The target is the cyanophage baseplate Pam3 plug gp18 domain-containing protein from Formicincola oecophyllae.

Target sequence: MITIYFEPSQYTAPPFQFSCALAEDNMTVSITWNAAAGRWYFRLQDGSFETLLYRPLIASPVDYDFNLVAGLSASSIVFREATQMFEITP

Starting nanobody, numbered sequentially: QVQLQESGGGLVQAGGSLRLSCAKSGRTGYVNKMGWFRQAPGKEREFVAAIISVDDYTNYADSVKGRFTILRDKGMNTAYLQMNSLEPEDTAVYYCAADVIDYDTNEQEIFWGQGTQVTVSS

This is the structural model for those sequences.
């Protein structure tokens, strides 16, 4: 399990971004502020610039895993509310 | 608003090397990644390599791993593709791509260059 602390910029530059190896490919995660919705959004791109997923960043409570890539990857990415960390299981 | 210009293509013998450059100009934004694609005649455009600005993580297509290296300058205004041990199968038009987030709108868009021809003779 890999953990990455969420440290966003509210002023849009640079966006919070990281790469991670999932079962299917090496992926790029970007977290950007969606002003119209008033919340952070989660974007997953593959290694070839294709956006695979664009959805609200939904936090998981301490005892429940909301897998942000469920149905898309055999790996998991969970954003933990209590720690403000992404938890990546390849 | 973002313009990409490739250079460095040409004709080379099998086993040779070329270095492509891609210069970004125009309106500013945060460049998430730059990369290279290629398209051979009658084939679909395929991914070659990418470099991610935040951590310099690199991705390569399996067909070029160990032979090609993607590089960039400090400001992500120029990307390079060092192509070694070239094979005739590498013959294609090579396109630069940049994935850019607009500083004002947070909108993300992929920009493409016009392409540069690489021809590898046997």

All structures and effects here come from comparing computed predictions, and none is measured.

If we swap in A50L, I101Q and N106L, does the binder's predicted hold on the target change?

Result: Yes, it is predicted to weaken greatly against the incumbent, for now the starting design. No reliable pose emerges. In the incumbent, Ala50 (CDR2) touches target Phe49, while in CDR3 Ile101 meets target Pro15 and Thr32, and Asn106 hydrogen-bonds to target Trp33's backbone. Crowding or lost contacts could be responsible.

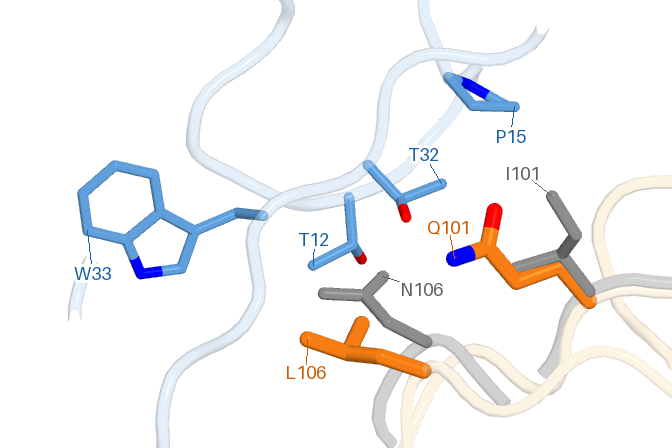
I101Q and N106L overlaid on the incumbent's pose near target Pro15, Thr32 and Trp33, with old side chains gray, new ones orange and target residues blue. Dashes in these pictures mark polar contacts in a single prediction; the text goes by what most predictions agree on, which may be fewer bonds.

After Y30Q and Y57F, is the binder expected to bind more or less avidly?

Result: Far less avidly, the model suggests, and its placement is uncertain. The mutant gives up the CDR1 ring lying against target Pro14 and Pro15, a favorable aromatic-proline pairing. It also loses the CDR2 hydroxyl that probably supplies Tyr57's hydrogen bond to target Asn26.

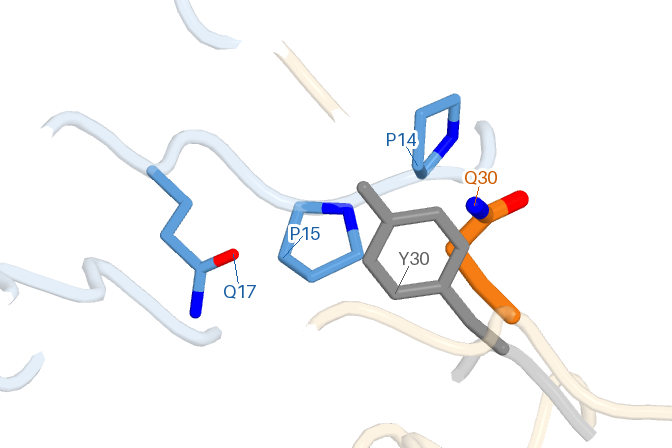
Y30Q beside target Pro14, Pro15 and Gln17.

What happens to predicted binding when the binder carries N32Y and A97M?

Result: It deteriorates sharply, with no dependable pose. The incumbent's Asn32 (CDR1) hydrogen-bonds to target Gln17, and its Ala97 (CDR3) rests against target Phe49. Both replacements are larger and may not fit.

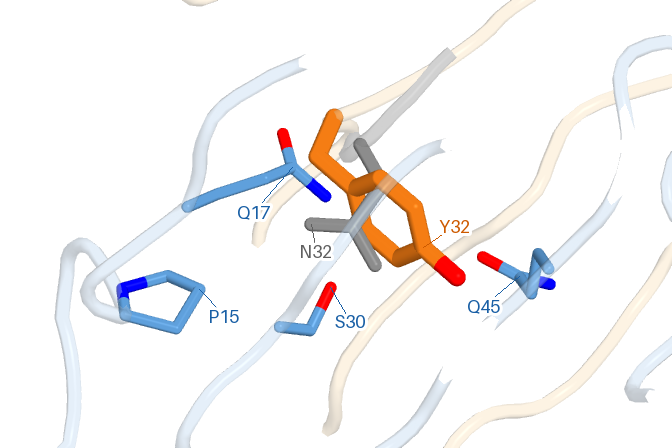
N32Y overlaid on the incumbent's pose near target Gln17 and Gln45.

Do K33P and Y57V render the binder less effective?

Result: Yes, much less in the prediction, which cannot place it confidently. Proline cannot reproduce the hydrogen bonds from Lys33 (CDR1) to target Thr28 and the Asp46 backbone. Valine likewise lacks Tyr57's reach and hydroxyl.

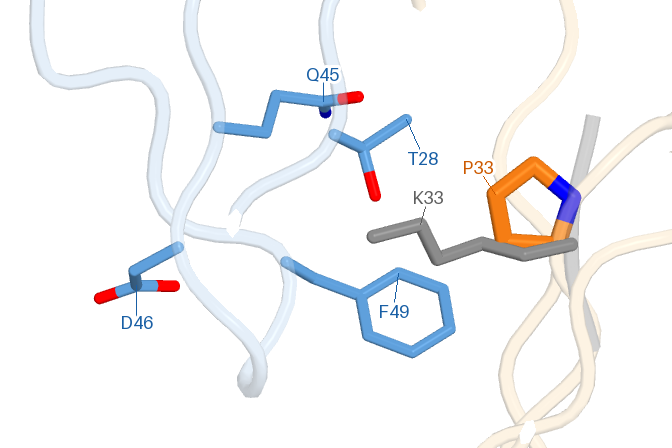
K33P overlaid on the incumbent's pose near target Thr28, Asp46 and Phe49.

Can you tell whether I52K and Q108L affect binding?

Result: They seem to: predicted binding improves, and this mutant becomes the incumbent. In CDR2, Ile52 only grazes the target, whereas Lys52 hydrogen-bonds to target Ser19, Asn26, Thr28 and the Met27 backbone. A long side chain ending in a donor plausibly suits this oxygen-rich patch. Leu108 (CDR3) keeps Gln108's contact with target Arg43 without the hydrogen bond. Elsewhere, binder Lys33 lets go of target Thr28, while binder Tyr30 and Asn106 gain contact with target Gln17 and Thr32, respectively.

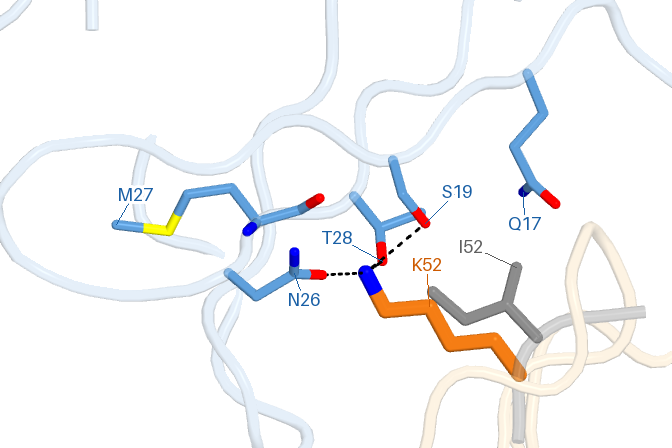
I52K among target Ser19, Asn26, Met27 and Thr28.

If we swap in D99Q and N106G, does the binder hold on any differently?

Result: Not really; the predicted hold is about the same, so the incumbent stays. Gln99 (CDR3) keeps Asp99's hydrogen bond to target Gln45 and adds one to the target's Phe49 backbone. Gly106 largely withdraws from target Thr32 and Trp33. Gain and loss may cancel.

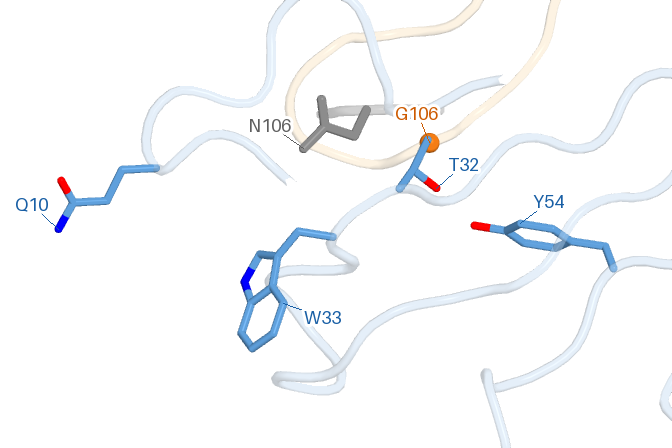
N106G beside target Thr32 and Trp33.

After K52I and L108I, does the binder bind more or less avidly?

Result: Far less avidly, by prediction. Ile108 still lies against target Arg43, but restoring Ile52 erases the lysine's hydrogen bonds. That points to Lys52 as the source of the earlier gain, although neither mutant changes it alone.

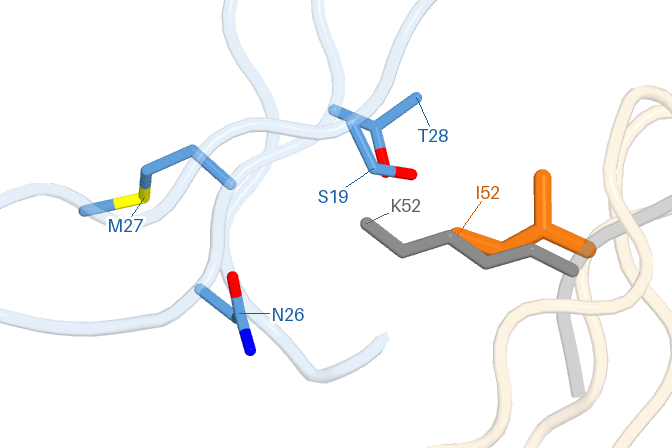
K52I beside target Ser19, Asn26, Met27 and Thr28.

What happens to binding when the binder carries D99P, I101A and L108V?

Result: Predicted binding falls steeply, and no pose is trustworthy. Proline cannot make Asp99's hydrogen bond to target Gln45 and may distort CDR3. Alanine and valine offer less surface to target Pro15, Thr32 and Arg43.

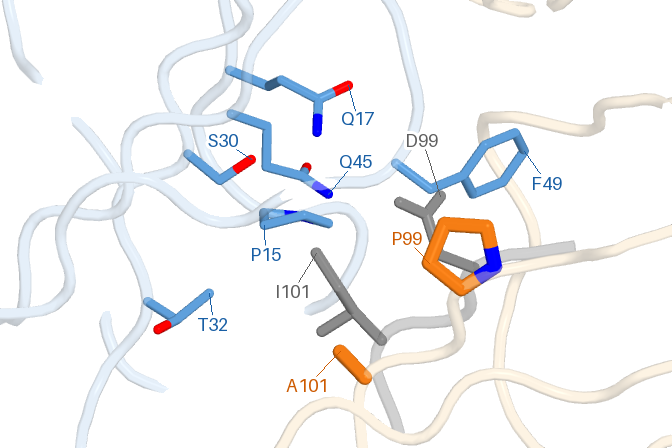
I101A and D99P overlaid on the incumbent's pose near target Pro15, Thr32, Gln45 and Phe49.

Do N32E, Y57F and N106V render the binder less effective?

Result: Yes, far less in the model, which leaves the pose unresolved. The incumbent's Asn32 hydrogen-bonds to target Gln17 and Gln45, and glutamate may be too long for that arrangement. Val106 has no polar side chain for target Trp33's backbone, and Phe57 drops a hydroxyl near target Asn26.

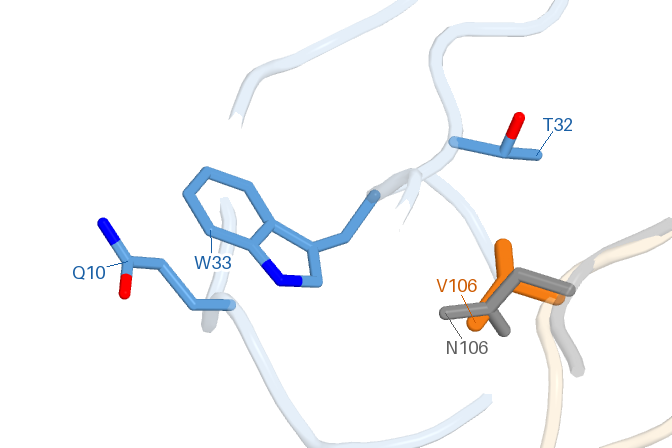
N106V overlaid on the incumbent's pose near target Thr32 and Trp33.

Can you tell whether Y57I and I110R affect binding?

Result: They seem to: predicted binding weakens. Arg110 (CDR3) keeps Ile110's contact with target Phe49 and adds a hydrogen bond to its backbone, but Ile57 scarcely reaches target Asn26. Losing the tyrosine's contact may outweigh the new bond.

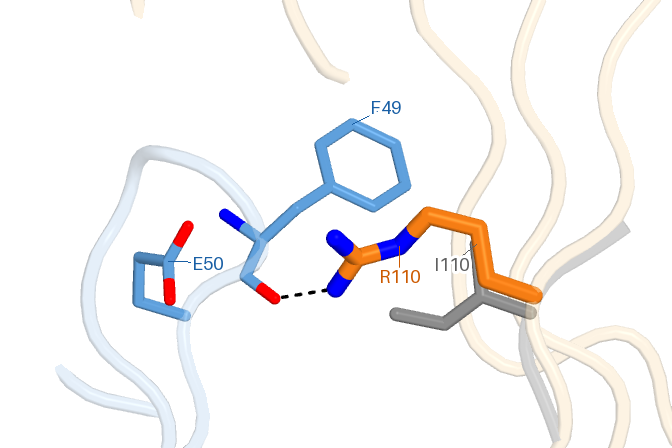
I110R beside target Phe49 and Glu50.

If we swap in Y30S, D55Q and Y57W, does the binder's hold change?

Result: Yes, it is predicted to slip badly, without a credible pose. Serine is too small to cover target Pro14, Pro15 and Gln17 as Tyr30 does. In CDR2, glutamine may disturb Asp55's hydrogen bond to target Ser19, and tryptophan may crowd target Asn26.

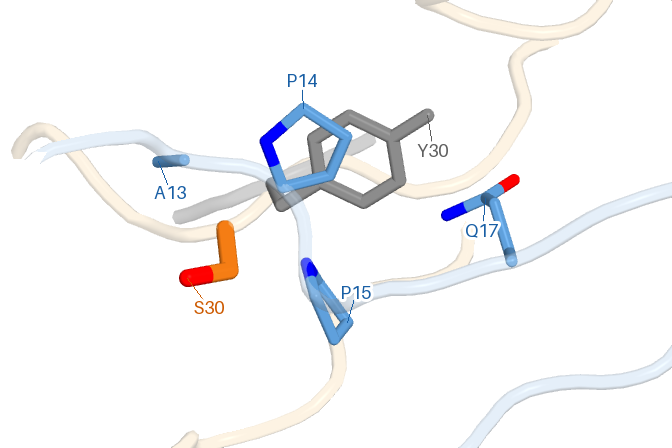
Y30S beside target Pro14, Pro15 and Gln17.

After D55P and N59P, does the binder bind more or less avidly?

Result: Much less avidly, the prediction suggests, with no settled placement. Two prolines may reshape CDR2, and their side chains cannot replace the hydrogen bonds from Asp55 to target Ser19 and from Asn59 to the target's Gly47 backbone.

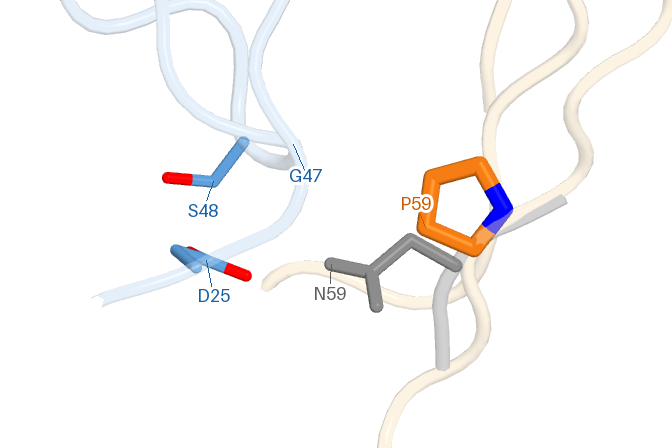
N59P beside target Gly47 and Ser48.

What happens to binding when the binder carries N32L and L108V?

Result: Computed binding deteriorates greatly, and the pose is doubtful. Leucine resembles Asn32 in size but cannot hydrogen-bond to target Gln17 and Gln45, suggesting that polarity matters here. The shorter Val108 may also fall short of target Arg43.

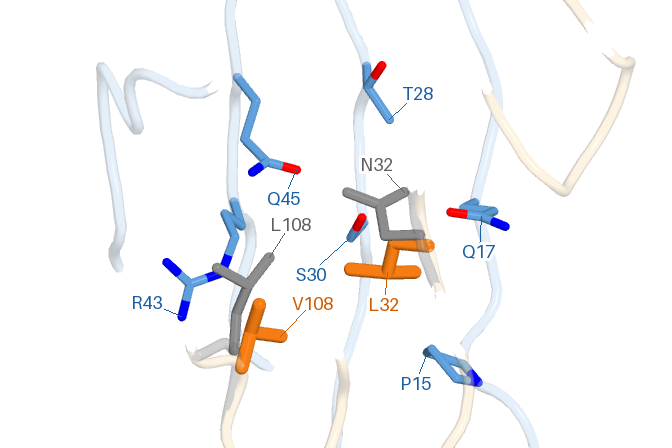
N32L and L108V near target Gln17, Arg43 and Gln45.

Do Y30M, N32Y and K52S render the binder less effective?

Result: Yes, it is predicted to be far less effective, with no convincing pose. Methionine removes the ring against the target's prolines, and tyrosine adds bulk between target Gln17 and Gln45. Serine is probably too short to reach Lys52's partners.

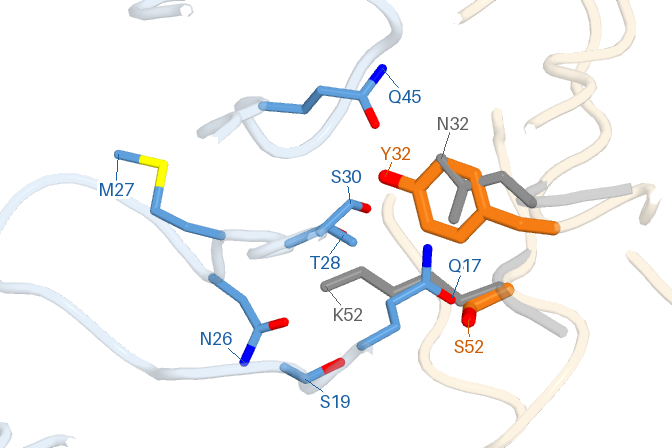
N32Y and K52S overlaid on the incumbent's pose near target Gln17, Ser19, Asn26 and Gln45.

Can you tell whether K33T and A50W affect binding?

Result: They seem to: modelled binding weakens drastically, and the placement is unreliable. Threonine probably cannot reach the target's Asp46 and Ser48 backbone as Lys33 does. Tryptophan may fill the space that Ala50 leaves for target Phe49.

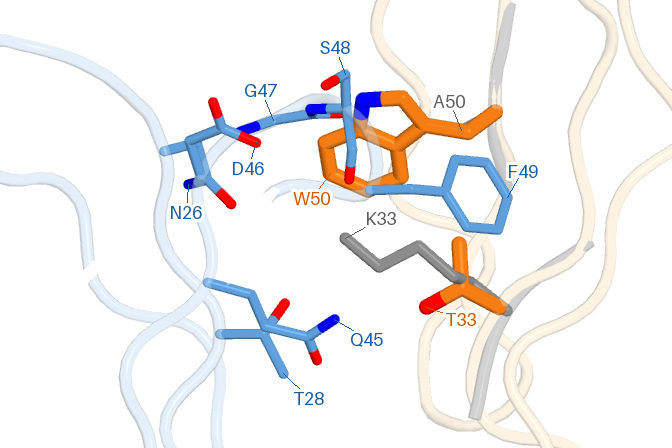
K33T and A50W overlaid on the incumbent's pose near target Asp46, Ser48 and Phe49.

If we swap in Y30R, S53T and Y103N, does the binder hold on any differently?

Result: Yes, its predicted hold is much weaker. Arg30 still meets target Pro14 and Pro15 but loses Gln17, as does binder Val54. Thr53 (CDR2) loses Ser53's faint touch on that same glutamine, and Asn103 (CDR3) gives up Tyr103's contact with target Ala13. This edge of the interface appears to loosen.

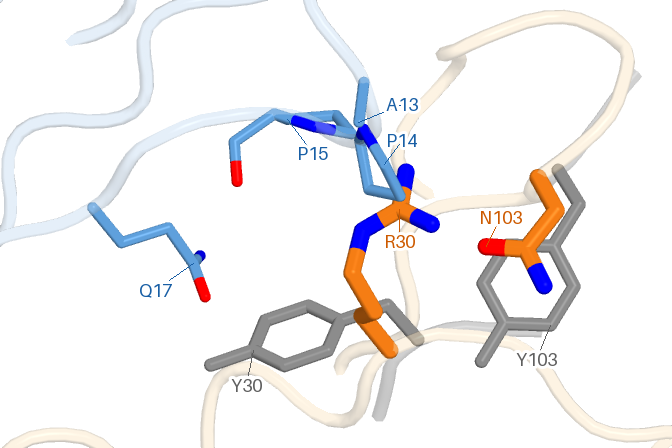
Y30R and Y103N near target Ala13, Pro14, Pro15 and Gln17.

After Y30D, G35M and I101P, does the binder bind more or less avidly?

Result: Far less avidly, the model suggests, and no clear pose forms. Charged aspartate is a poor substitute for Tyr30 against the target's prolines. Methionine adds bulk where Gly35 (CDR1) skims target Phe49, and Pro101 may bend CDR3 away from target Pro15 and Thr32.

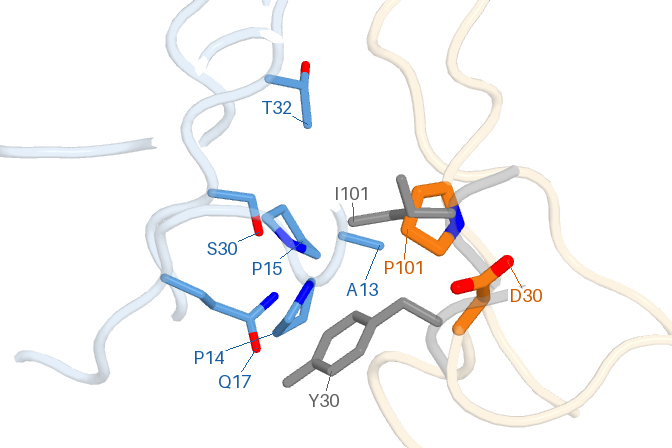
Y30D and I101P overlaid on the incumbent's pose near target Pro14, Pro15 and Thr32.

What happens to binding when the binder carries N32D, K33R and D99Q?

Result: Predicted binding improves, and this mutant becomes the incumbent. Asp32, shaped like asparagine, keeps the hydrogen bonds to target Gln17 and Gln45. Arg33 retains the lysine's contacts, lies against target Gln45 and restores a hydrogen bond to target Thr28, plausibly through its broad guanidinium group. Gln99 again bonds to both target Gln45 and the Phe49 backbone. Their individual contributions cannot be separated.

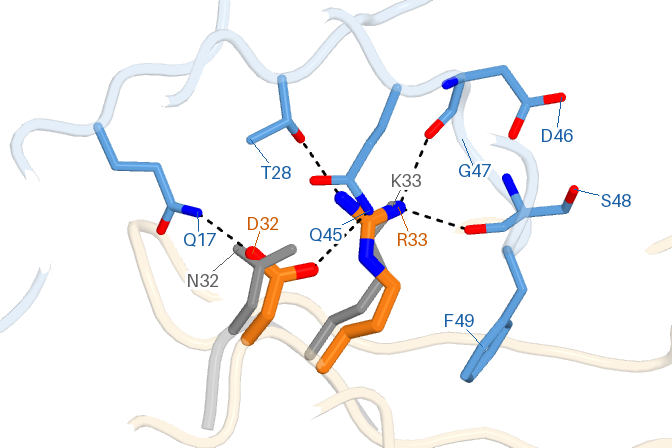
K33R and N32D among target Gln17, Thr28, Gln45, Asp46, Ser48 and Phe49.

This mutant is the overall best, carrying N32D, K33R, I52K, D99Q and Q108L. It has a confidently modelled interface and far better predicted binding than the start.

Final sequence: QVQLQESGGGLVQAGGSLRLSCAKSGRTGYVDRMGWFRQAPGKEREFVAAIKSVDDYTNYADSVKGRFTILRDKGMNTAYLQMNSLEPEDTAVYYCAAQVIDYDTNELEIFWGQGTQVTVSS

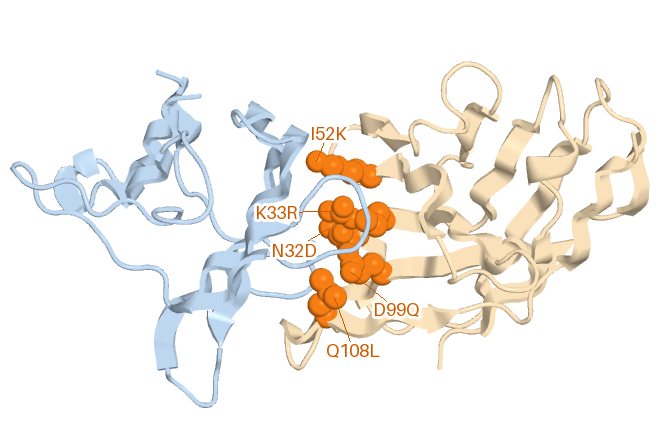
The final complex, with the target pale blue, the binder pale orange and mutated side chains as orange spheres.

The predictions favor long hydrogen-bond donors on the binder: Lys52 for target Ser19, Asn26 and Thr28, and Arg33 for target Thr28 and the Asp46 and Ser48 backbone. They favor a short polar residue at binder position 32, between target Gln17 and Gln45, and accept aspartate or glutamine at 99.

Target Phe49 is best surrounded by the binder's framework Phe37 and Phe47, small Ala50 and Ala97, and Ile110. The predictions also favor keeping binder Tyr30 over the target's prolines, Tyr57 against target Asn26 and Leu108 against target Arg43. They disfavor new loop prolines, shortened side chains at binder positions 33 and 52, and bulk at 32, 35, 50 or 97, though each of these warnings comes from mutants with several changes.